# Three Helices Against a Bacterial Carboxypeptidase Regulatory-like Domain

A methionine stands exposed on a loop of this target, with a proline on one side and, a little further along, a glutamate. Methionine is large, flexible and greasy, so a binder can cover it with carbon-rich side chains, but the charged and rigid neighbours limit what fits beside it. The target is a carboxypeptidase regulatory-like domain-containing protein from bacteria, and the binder is a three-helix minibinder of 82 residues.

Target sequence: MRIFSLLVVLLLASFGCDSGPKLYDISGKVSFDGVPVAKGDITLRPEKTSTAPQGAMIKDGSFQMKANEGKYKVEIISTRLVPGKKGPMGEDAIEEFIPEKYNTKTTLSAEVKTTGKNELLFELTSKK

Starting binder sequence: DEEEEFREIMEEFEELFEEMEGKKERFEKKGKLKKKWEEAFERFKDLYEEVIEMWKKGYPIFRLKRKRERMINALRKFLENN

No laboratory measurement enters this account: the structures and the binding effects alike are computed predictions.

The methionine is the target's M89, between P88 and G90, with E91 close by. In the starting model the binder's A40, on helix 2, and its A74, L75 and F78, on helix 3, all lie against it, while R43 covers P88. Further along, the target offers strands with a mixed surface. The binder's R63 and R66 pair with the acid D41, K67 pairs with E96, F62 covers G55, A56 and M57, and Y59 reaches T43, R45 and E75. This design is the first incumbent, the one each candidate must beat to replace it.

## The loop and the start of helix 3

The first candidate carries E39F, P60E and K67E. In the incumbent, E39 on helix 2 only grazes the target's P88, P60 in the loop before helix 3 rests on Q54, and K67 on helix 3 forms a salt bridge with E96. It is this triple variant whose binding is assessed here, and that binding is predicted to be weaker than the incumbent's. The incumbent stays. The modelled complex is too uncertain to show new contacts, but K67E would set an acid facing the acid E96, a likely source of repulsion. The three effects cannot be separated.

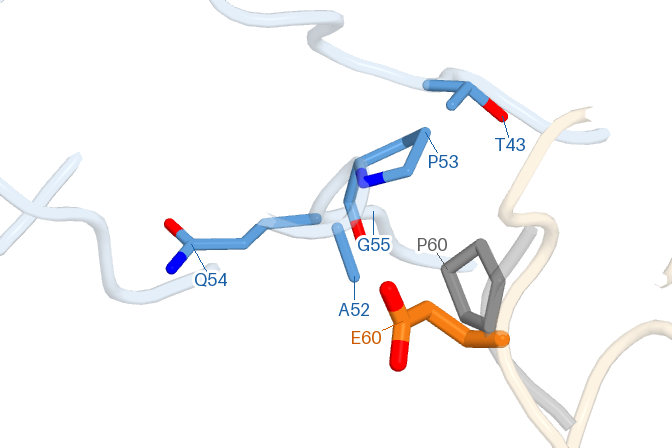
P60E, with the variant laid onto the earlier design's pose, near the target's T43, A52, P53, Q54 and G55; the old side chain is gray, the new one orange and the target's residues blue. The close-ups each come from a single predicted structure, whose polar contacts are dashed; the text follows the consensus of the predictions, so the two can differ.

The next candidate combines K57D, F62Y, R66I and F78M. K57, at the end of helix 2, grazes the target's R45 and P53. On helix 3, F62 covers G55, A56 and M57, R66 pairs with D41 and touches M57, and F78 lies against M89. Together the mutations yield a binder that is computed to grip the target less firmly than the incumbent, which is retained. No new contacts can be read with confidence. One plausible reason is that R66I leaves D41 without the positive charge of R66, though the other three mutations may matter as much.

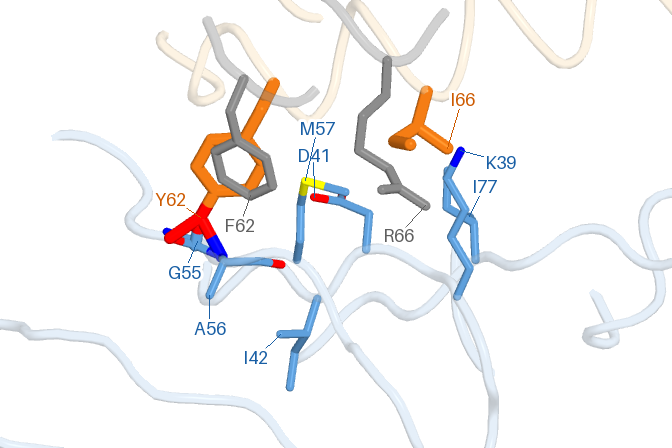
F62Y and R66I, with the target's K39, D41, I42, G55, A56, M57 and I77.

R63I stands alone. R63 sits near the start of helix 3, where it forms a salt bridge with the target's D41 and a hydrogen bond to T43. In the R63I variant, the bond with the target is predicted to be about as strong as in the incumbent, so the mutation is not carried forward. I63 makes only slight contact with D41 and T43. The lost polar contacts seem to be offset, perhaps because a greasy side chain gives up less water on binding than a charged one does.

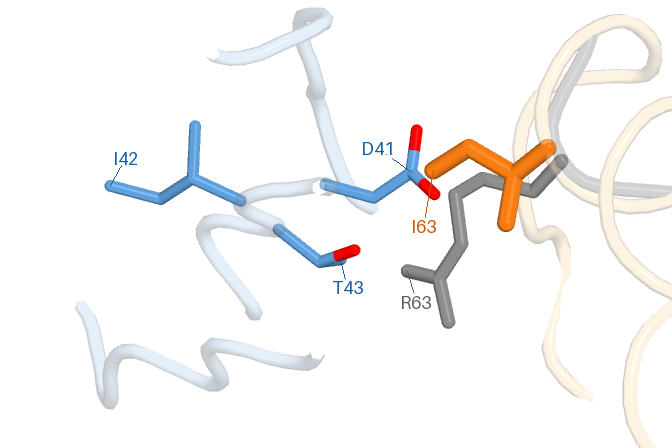
R63I, with the old binder laid onto the new pose, near the target's D41, I42 and T43.

Another candidate brings F44Y, G58P, K67E and A74Q. F44, on helix 2, has no steady contact with the target. G58, in the loop, skims A52 and P53; K67 pairs with E96; and A74 lies against M89 and E91. Under these four mutations, the modelled affinity moves downward, and the incumbent remains. The new interface cannot be read reliably. K67E again places like charges together, a likely handicap, but it shares the result with three other mutations.

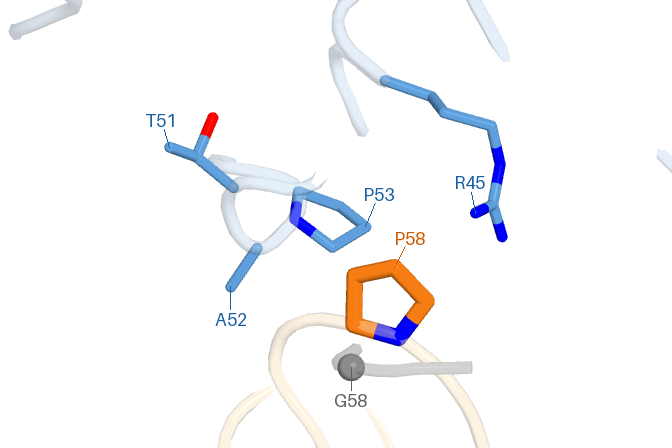
G58P, with the variant laid onto the earlier design's pose, near the target's R45, T51, A52 and P53.

## The D41 strand and R45

The next set is Y48F, R63M and M71N. Y48, midway along helix 2, has no steady target contact. R63 holds D41 by charge and T43 by a hydrogen bond, and M71 on helix 3 grazes M89. It is the binding of this triple variant that is assessed here, and it is predicted to be stronger than the incumbent's. All three mutations are carried forward. F48 now rests on the target's F4, and M63 lies against D41 and G55. N71 still only grazes M89, the backbone of K57 gains a hydrogen bond to R45, and P60 and R66 lose their packing on Q54 and D41. The gain may come from more greasy contact, since tyrosine's hydroxyl is gone and methionine is uncharged, but no single mutation can claim it.

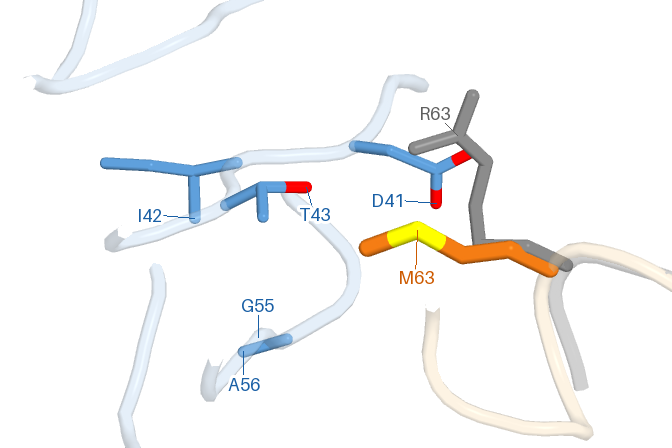
R63M, with the old binder laid onto the new pose, near the target's D41, I42, T43, G55 and A56.

K57R is tested by itself. K57 sits at the end of helix 2 and uses its backbone, not its side chain, to hydrogen-bond the target's R45. The mutation yields a binder that is computed to grip the target more firmly than the incumbent, and K57R is carried forward. R57 makes the same backbone hydrogen bond, and the positive charge is unchanged. The listed contacts therefore do not explain the gain.

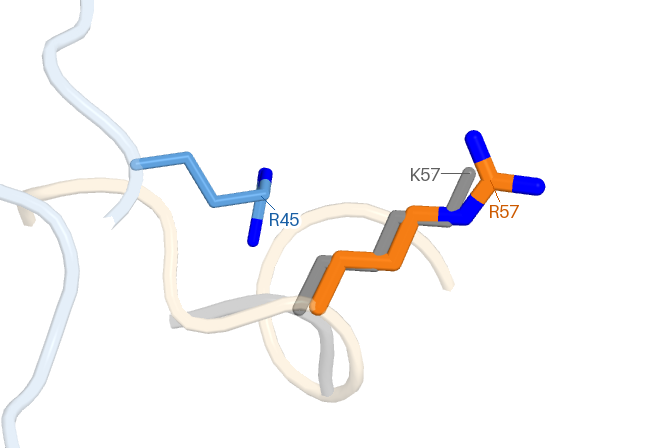
K57R, with the target's R45.

## Helix 2 beside the methionine loop

F44L, also single, changes a helix 2 residue that has no steady target contact in the incumbent. In the F44L variant, the bond with the target is predicted to be far weaker than in the incumbent, and the mutation is set aside. L44 also finds no steady contact, yet the whole pose shifts. A40 settles on M89 and K67 regains its salt bridge with E96, contacts that ought to help. Whatever costs the binder its predicted affinity is not visible among them.

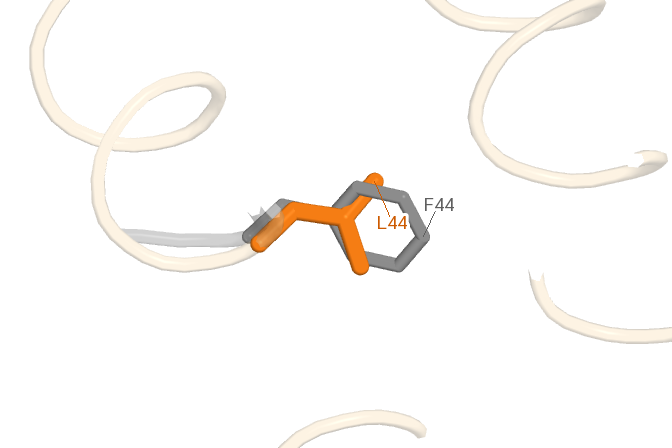
F44L, with the old binder laid onto the new pose; no target residue is close enough to be drawn.

Next come R43L, G58V and R70V. R43, on helix 2, covers the target's P88; G58, in the loop, skims P53; and R70, on helix 3, lies along I94. Under this trio, the modelled affinity moves sharply downward, and the incumbent stays. The new contacts are unresolved. Two of the mutations remove positive charge from a binder facing several target acids, which may contribute, but the share of each is unknown.

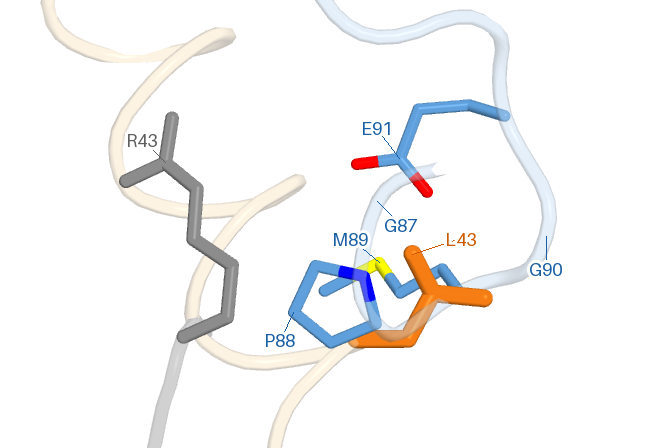
R43L, with the variant laid onto the earlier design's pose, near the target's G87, P88, M89, G90 and E91.

The following candidate has D1S, R43H and L75A. D1, at the binder's start, touches nothing on the target; R43 lies on P88; and L75, on helix 3, rests against M89. It is this variant whose binding is assessed here, and that binding is predicted to be stronger than the incumbent's. All three mutations are carried forward. H43 covers both P88 and M89 and adds a hydrogen bond to E91. A75 only skims M89, S1 remains free, and the pose shifts so that F44 now lies on M89. Histidine, flat and polar at once, plausibly suits a spot where proline, methionine and glutamate meet, though the trial does not isolate it.

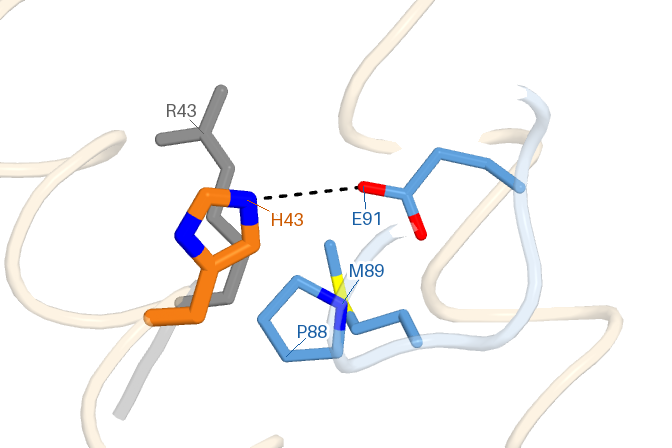
R43H, with the target's P88, M89 and E91.

## Helix 3 across the strands

H43V, Y59R and M63R arrive together. H43 holds P88, M89 and E91 as just described. Y59, in the loop, rests on the target's T43 and E75 and hydrogen-bonds E75, while M63 lies against D41. Together they yield a binder that is computed to grip the target far less firmly than the incumbent, which is kept. No dependable new contacts emerge. Valine cannot replace histidine's hydrogen bond to E91, which may be part of the loss; the two new arginines cannot be judged separately.

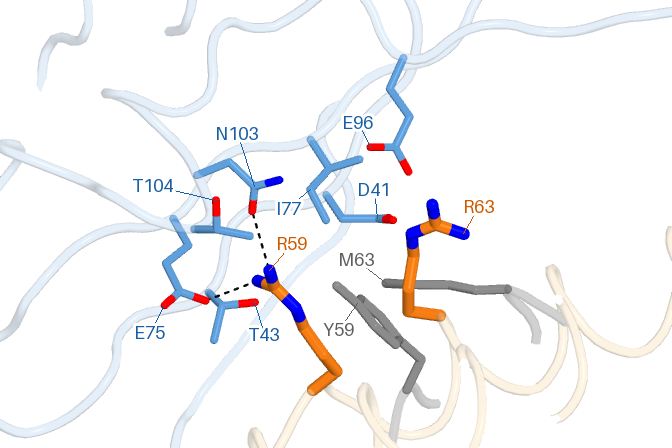
M63R and Y59R, with the target's D41, T43, E75, I77, E96, N103 and T104.

Another candidate changes four positions on helix 3: F62L, R66N, N71D and F78L. F62 covers the target's G55 and A56, R66 forms a salt bridge with D41, N71 grazes M89, and F78 lies firmly against M89. In this variant, the bond with the target is predicted to be far weaker than in the incumbent, which stays in place. L62 moves to M57, N66 just reaches M57, and D71 and L78 only skim M89. The pose shifts: P60 gains G55, but H43 loses its hydrogen bond to E91 and Y59 its packing on T43 and E75. The likely reason is less aromatic surface and no charge partner for D41, in unknown proportion.

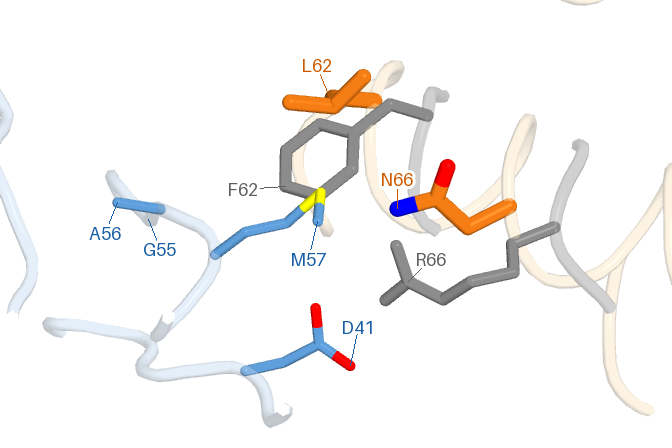
F62L and R66N, with the target's D41, G55, A56 and M57.

M63P, R66Y and I72F also fall on helix 3. M63 rests against D41, R66 pairs with the same acid, and I72 has no steady target contact. Under these mutations, the modelled affinity moves far downward, and none is kept. P63 still touches D41, Y66 turns up against K39, and F72 remains without a contact. The pose shifts, K67 regains E96, and Y59 leaves T43 and E75. Losing the positive charge opposite D41 probably hurts, though proline within a helix could also be at fault.

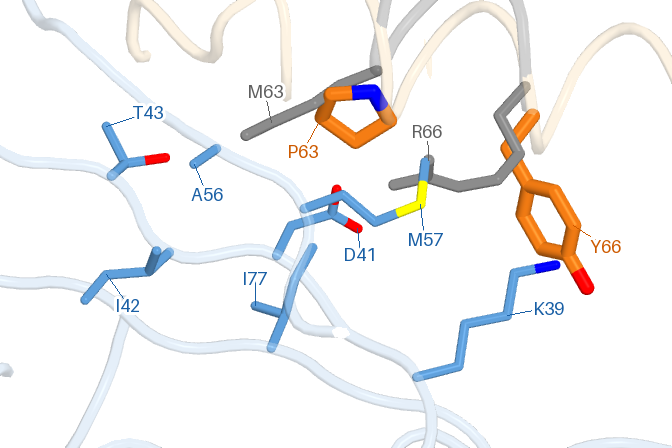
M63P and R66Y, with the target's K39, D41, I42, T43, A56, M57 and I77.

A40L, H43W and M63K form the next group. A40 lies on M89, H43 bridges P88, M89 and E91, and M63 rests on D41. It is this variant whose binding is assessed here, and that binding is predicted to be far weaker than the incumbent's, so the incumbent holds. The new arrangement is unclear. Leucine and tryptophan both add bulk beside M89, where room may be short, but lysine's contribution cannot be excluded.

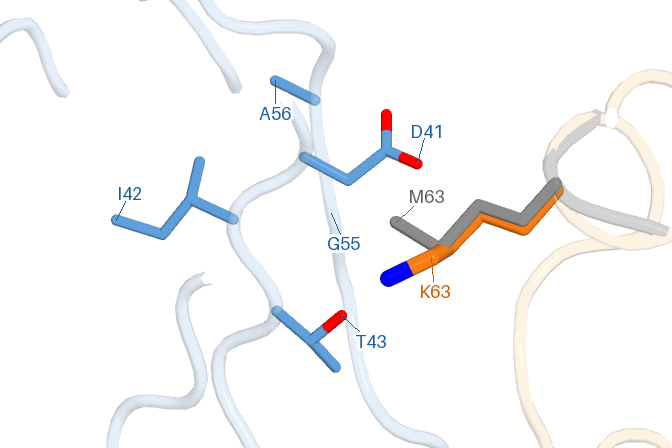
M63K, with the variant laid onto the earlier design's pose, near the target's D41, I42, T43, G55 and A56.

## Helix 1 and the target's first residues

F17L, F44L, R68A and I72V are tried together. F17 on helix 1, and R68 and I72 on helix 3, have no steady target contact, whereas F44 now lies on M89. The four yield a binder that is computed to grip the target more firmly than the incumbent, and all are carried forward. L17 rests on the target's F4, L44 keeps M89, and W55 gains F15, while A74 loses M89. A68 and V72 stay clear of the target. The added greasy contact may help. F44L now belongs to a favored set although it fared badly alone, so its effect appears to depend on its surroundings.

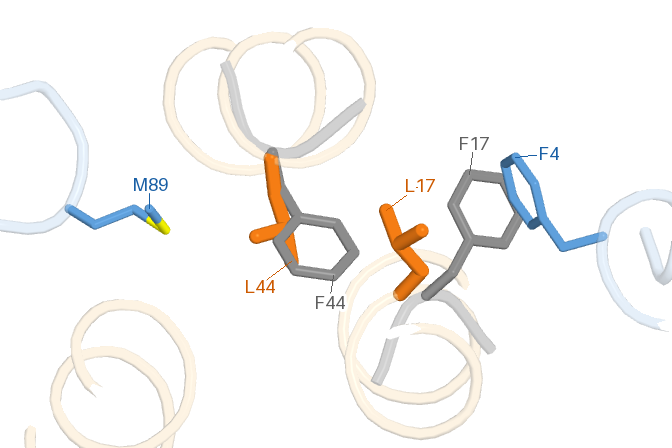
F17L and F44L, with the old binder laid onto the new pose, near the target's F4 and M89.

The next candidate holds H43L, F48M, M63H and F78Y. H43 contacts P88, M89 and E91; F48 rests on the target's F4 and V8; M63 lies on D41 and G55; and F78 covers M89. In this variant, the bond with the target is predicted to be weaker than in the incumbent, which remains. L43 keeps only P88 and M48 has no steady contact. H63 touches D41 and hydrogen-bonds T43 and the backbone of I42, and Y78 still covers M89. The pose shifts: E39 and A40 reach P88, and A40 also M89, but E3 and W55 leave F15 and R57 loses a salt bridge with E75. New polar contacts at position 63 apparently do not make up for losses elsewhere.

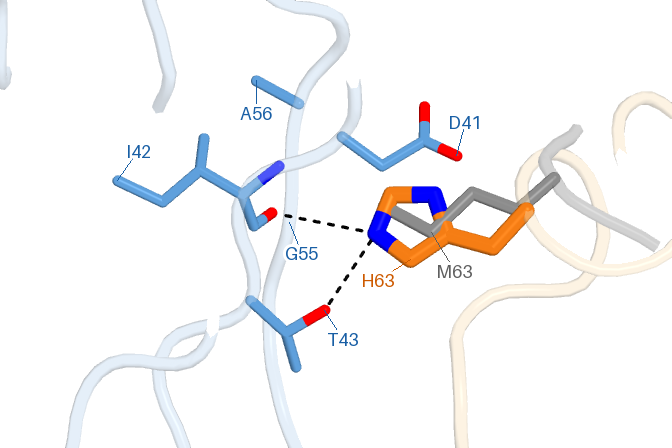
M63H, with the target's D41, I42, T43, G55 and A56.

K29R is a single mutation on helix 1, at a residue without steady target contact. Under K29R, the modelled affinity hardly moves, and the incumbent is retained. R29 also stays clear of the target. Nearby contacts rearrange: M10 meets the target's L7, E14 and F48 meet I3, and W55 leaves F15. Exchanging one positive side chain for another away from the interface would be expected to change little.

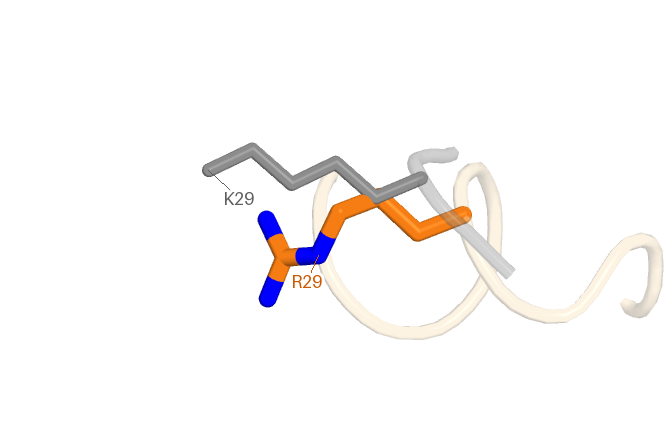
K29R; no target residue is close enough to be drawn.

## The outer faces of the helices

R7E, M63L and A68K come next. R7, on helix 1, lies along the target's L12; M63 rests on D41 and G55; and A68 touches nothing. It is this variant whose binding is assessed here, and that binding is predicted to be far weaker than the incumbent's, so nothing is carried forward. E7 loses L12, L63 keeps D41 but not G55, and K68 stays free. The pose shifts: R66 gains M57 and A74 gains M89, while E3 and W55 leave F15 and Y59 leaves E75. Glutamate has a shorter carbon chain than arginine to lay against a leucine, one possible reason among several.

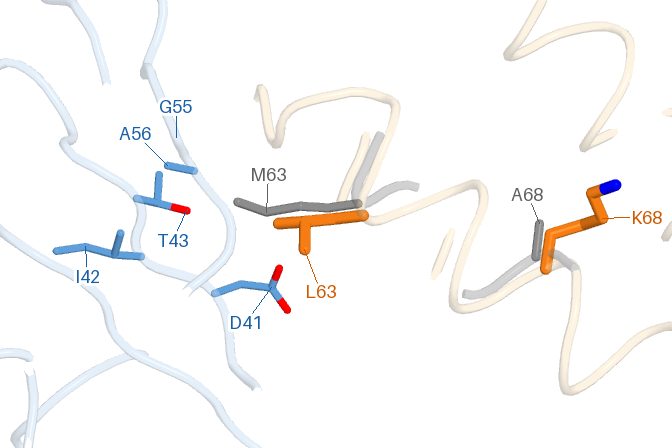
M63L and A68K, with the target's D41, I42, T43, G55 and A56.

The next candidate has E39L, A40L and R66L. E39 grazes P88, A40 skims P88 and M89, and R66 forms its salt bridge with D41. The three yield a binder that is computed to grip the target far less firmly than the incumbent, which is kept. The new contacts cannot be trusted. R66L would leave D41 without its charged partner, a probable cost, although the two helix 2 leucines may add their own.

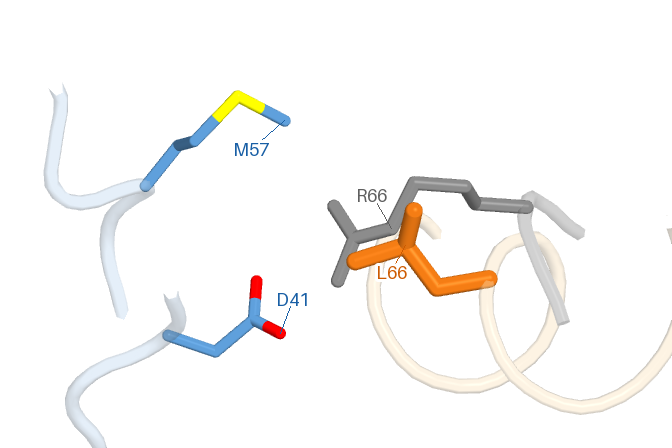
R66L, with the target's D41 and M57.

E14I, E21Q and I52W make up another candidate. E14, on helix 1, rests on the target's F4, S5 and V8, and its side chain hydrogen-bonds the backbone of S5. E21 grazes M1, and I52 on helix 2 has no steady contact. In this variant, the bond with the target is predicted to be about as strong as in the incumbent, so the incumbent stays. I14 keeps F4 and V8 but loses the hydrogen bond, Q21 drifts free, and W52 covers L7 and L11. The new greasy contact may simply balance the lost polar one.

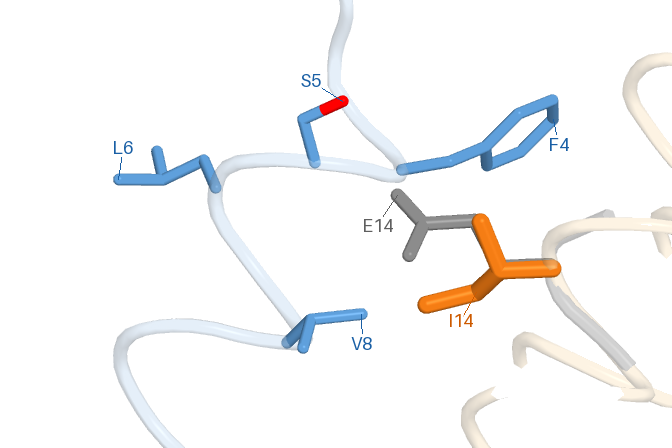
E14I, with the target's F4, S5, L6 and V8.

## The complex that emerges

The best design overall is the one that gained F17L, F44L, R68A and I72V. It also carries D1S, R43H, Y48F, K57R, R63M, M71N and L75A, and its predicted binding is far stronger than that of the starting design.

Final binder sequence: SEEEEFREIMEEFEELLEEMEGKKERFEKKGKLKKKWEEAFEHLKDLFEEVIEMWKRGYPIFMLKRKAERNVNAARKFLENN

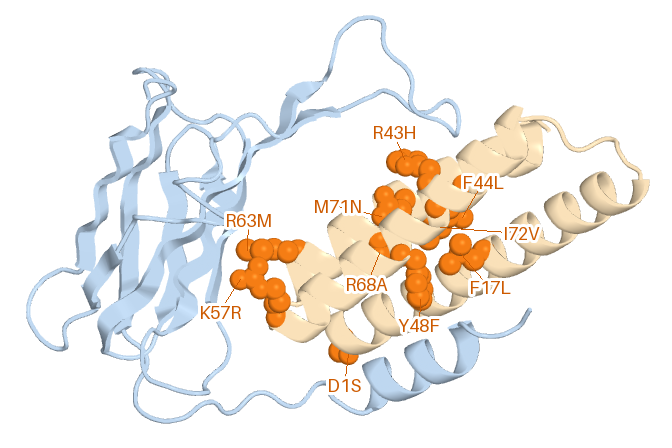
The whole final complex, with the target pale blue, the binder pale orange, and the side chains that differ from the start shown as orange spheres.

## What this target wants from a binder

The predictions favor an aromatic residue at 78 against M89, since methionine, leucine and tyrosine there all appear in weaker candidates; even tyrosine, itself aromatic, gives no support for replacing phenylalanine. At 43 they favor histidine, which reaches P88, M89 and E91, over leucine, valine or tryptophan. Small alanine at 40 looks preferable to leucine. Leucine at 44 is favored only in the later setting. All of these verdicts except the poor single result for F44L come from grouped mutations.

Facing the strands, the predictions favor arginine at 66 opposite D41, tyrosine at 59 near T43, R45 and E75, and phenylalanine at 62 over G55 and A56. Methionine at 63 belongs to the best design, while arginine, lysine, histidine, leucine and proline fare worse there in mixed company; isoleucine, tested alone in place of the original arginine, made no clear difference. Arginine at 57 has the clearest support, having been favored by itself, and in the final model it pairs with E75.

Toward the target's first helix, greasy side chains at 17, 48 and 55 meet F4, V8, L11 and F15, while E14 and E18 supply polar contacts to S5, and E18 also pairs with R2. An acid at 67, near E96, is best avoided, as are proline or valine at 58, though each was tried only in combination. The wider lesson is to match greasy with greasy and charge with opposite charge, and to recheck a mutation when its surroundings change.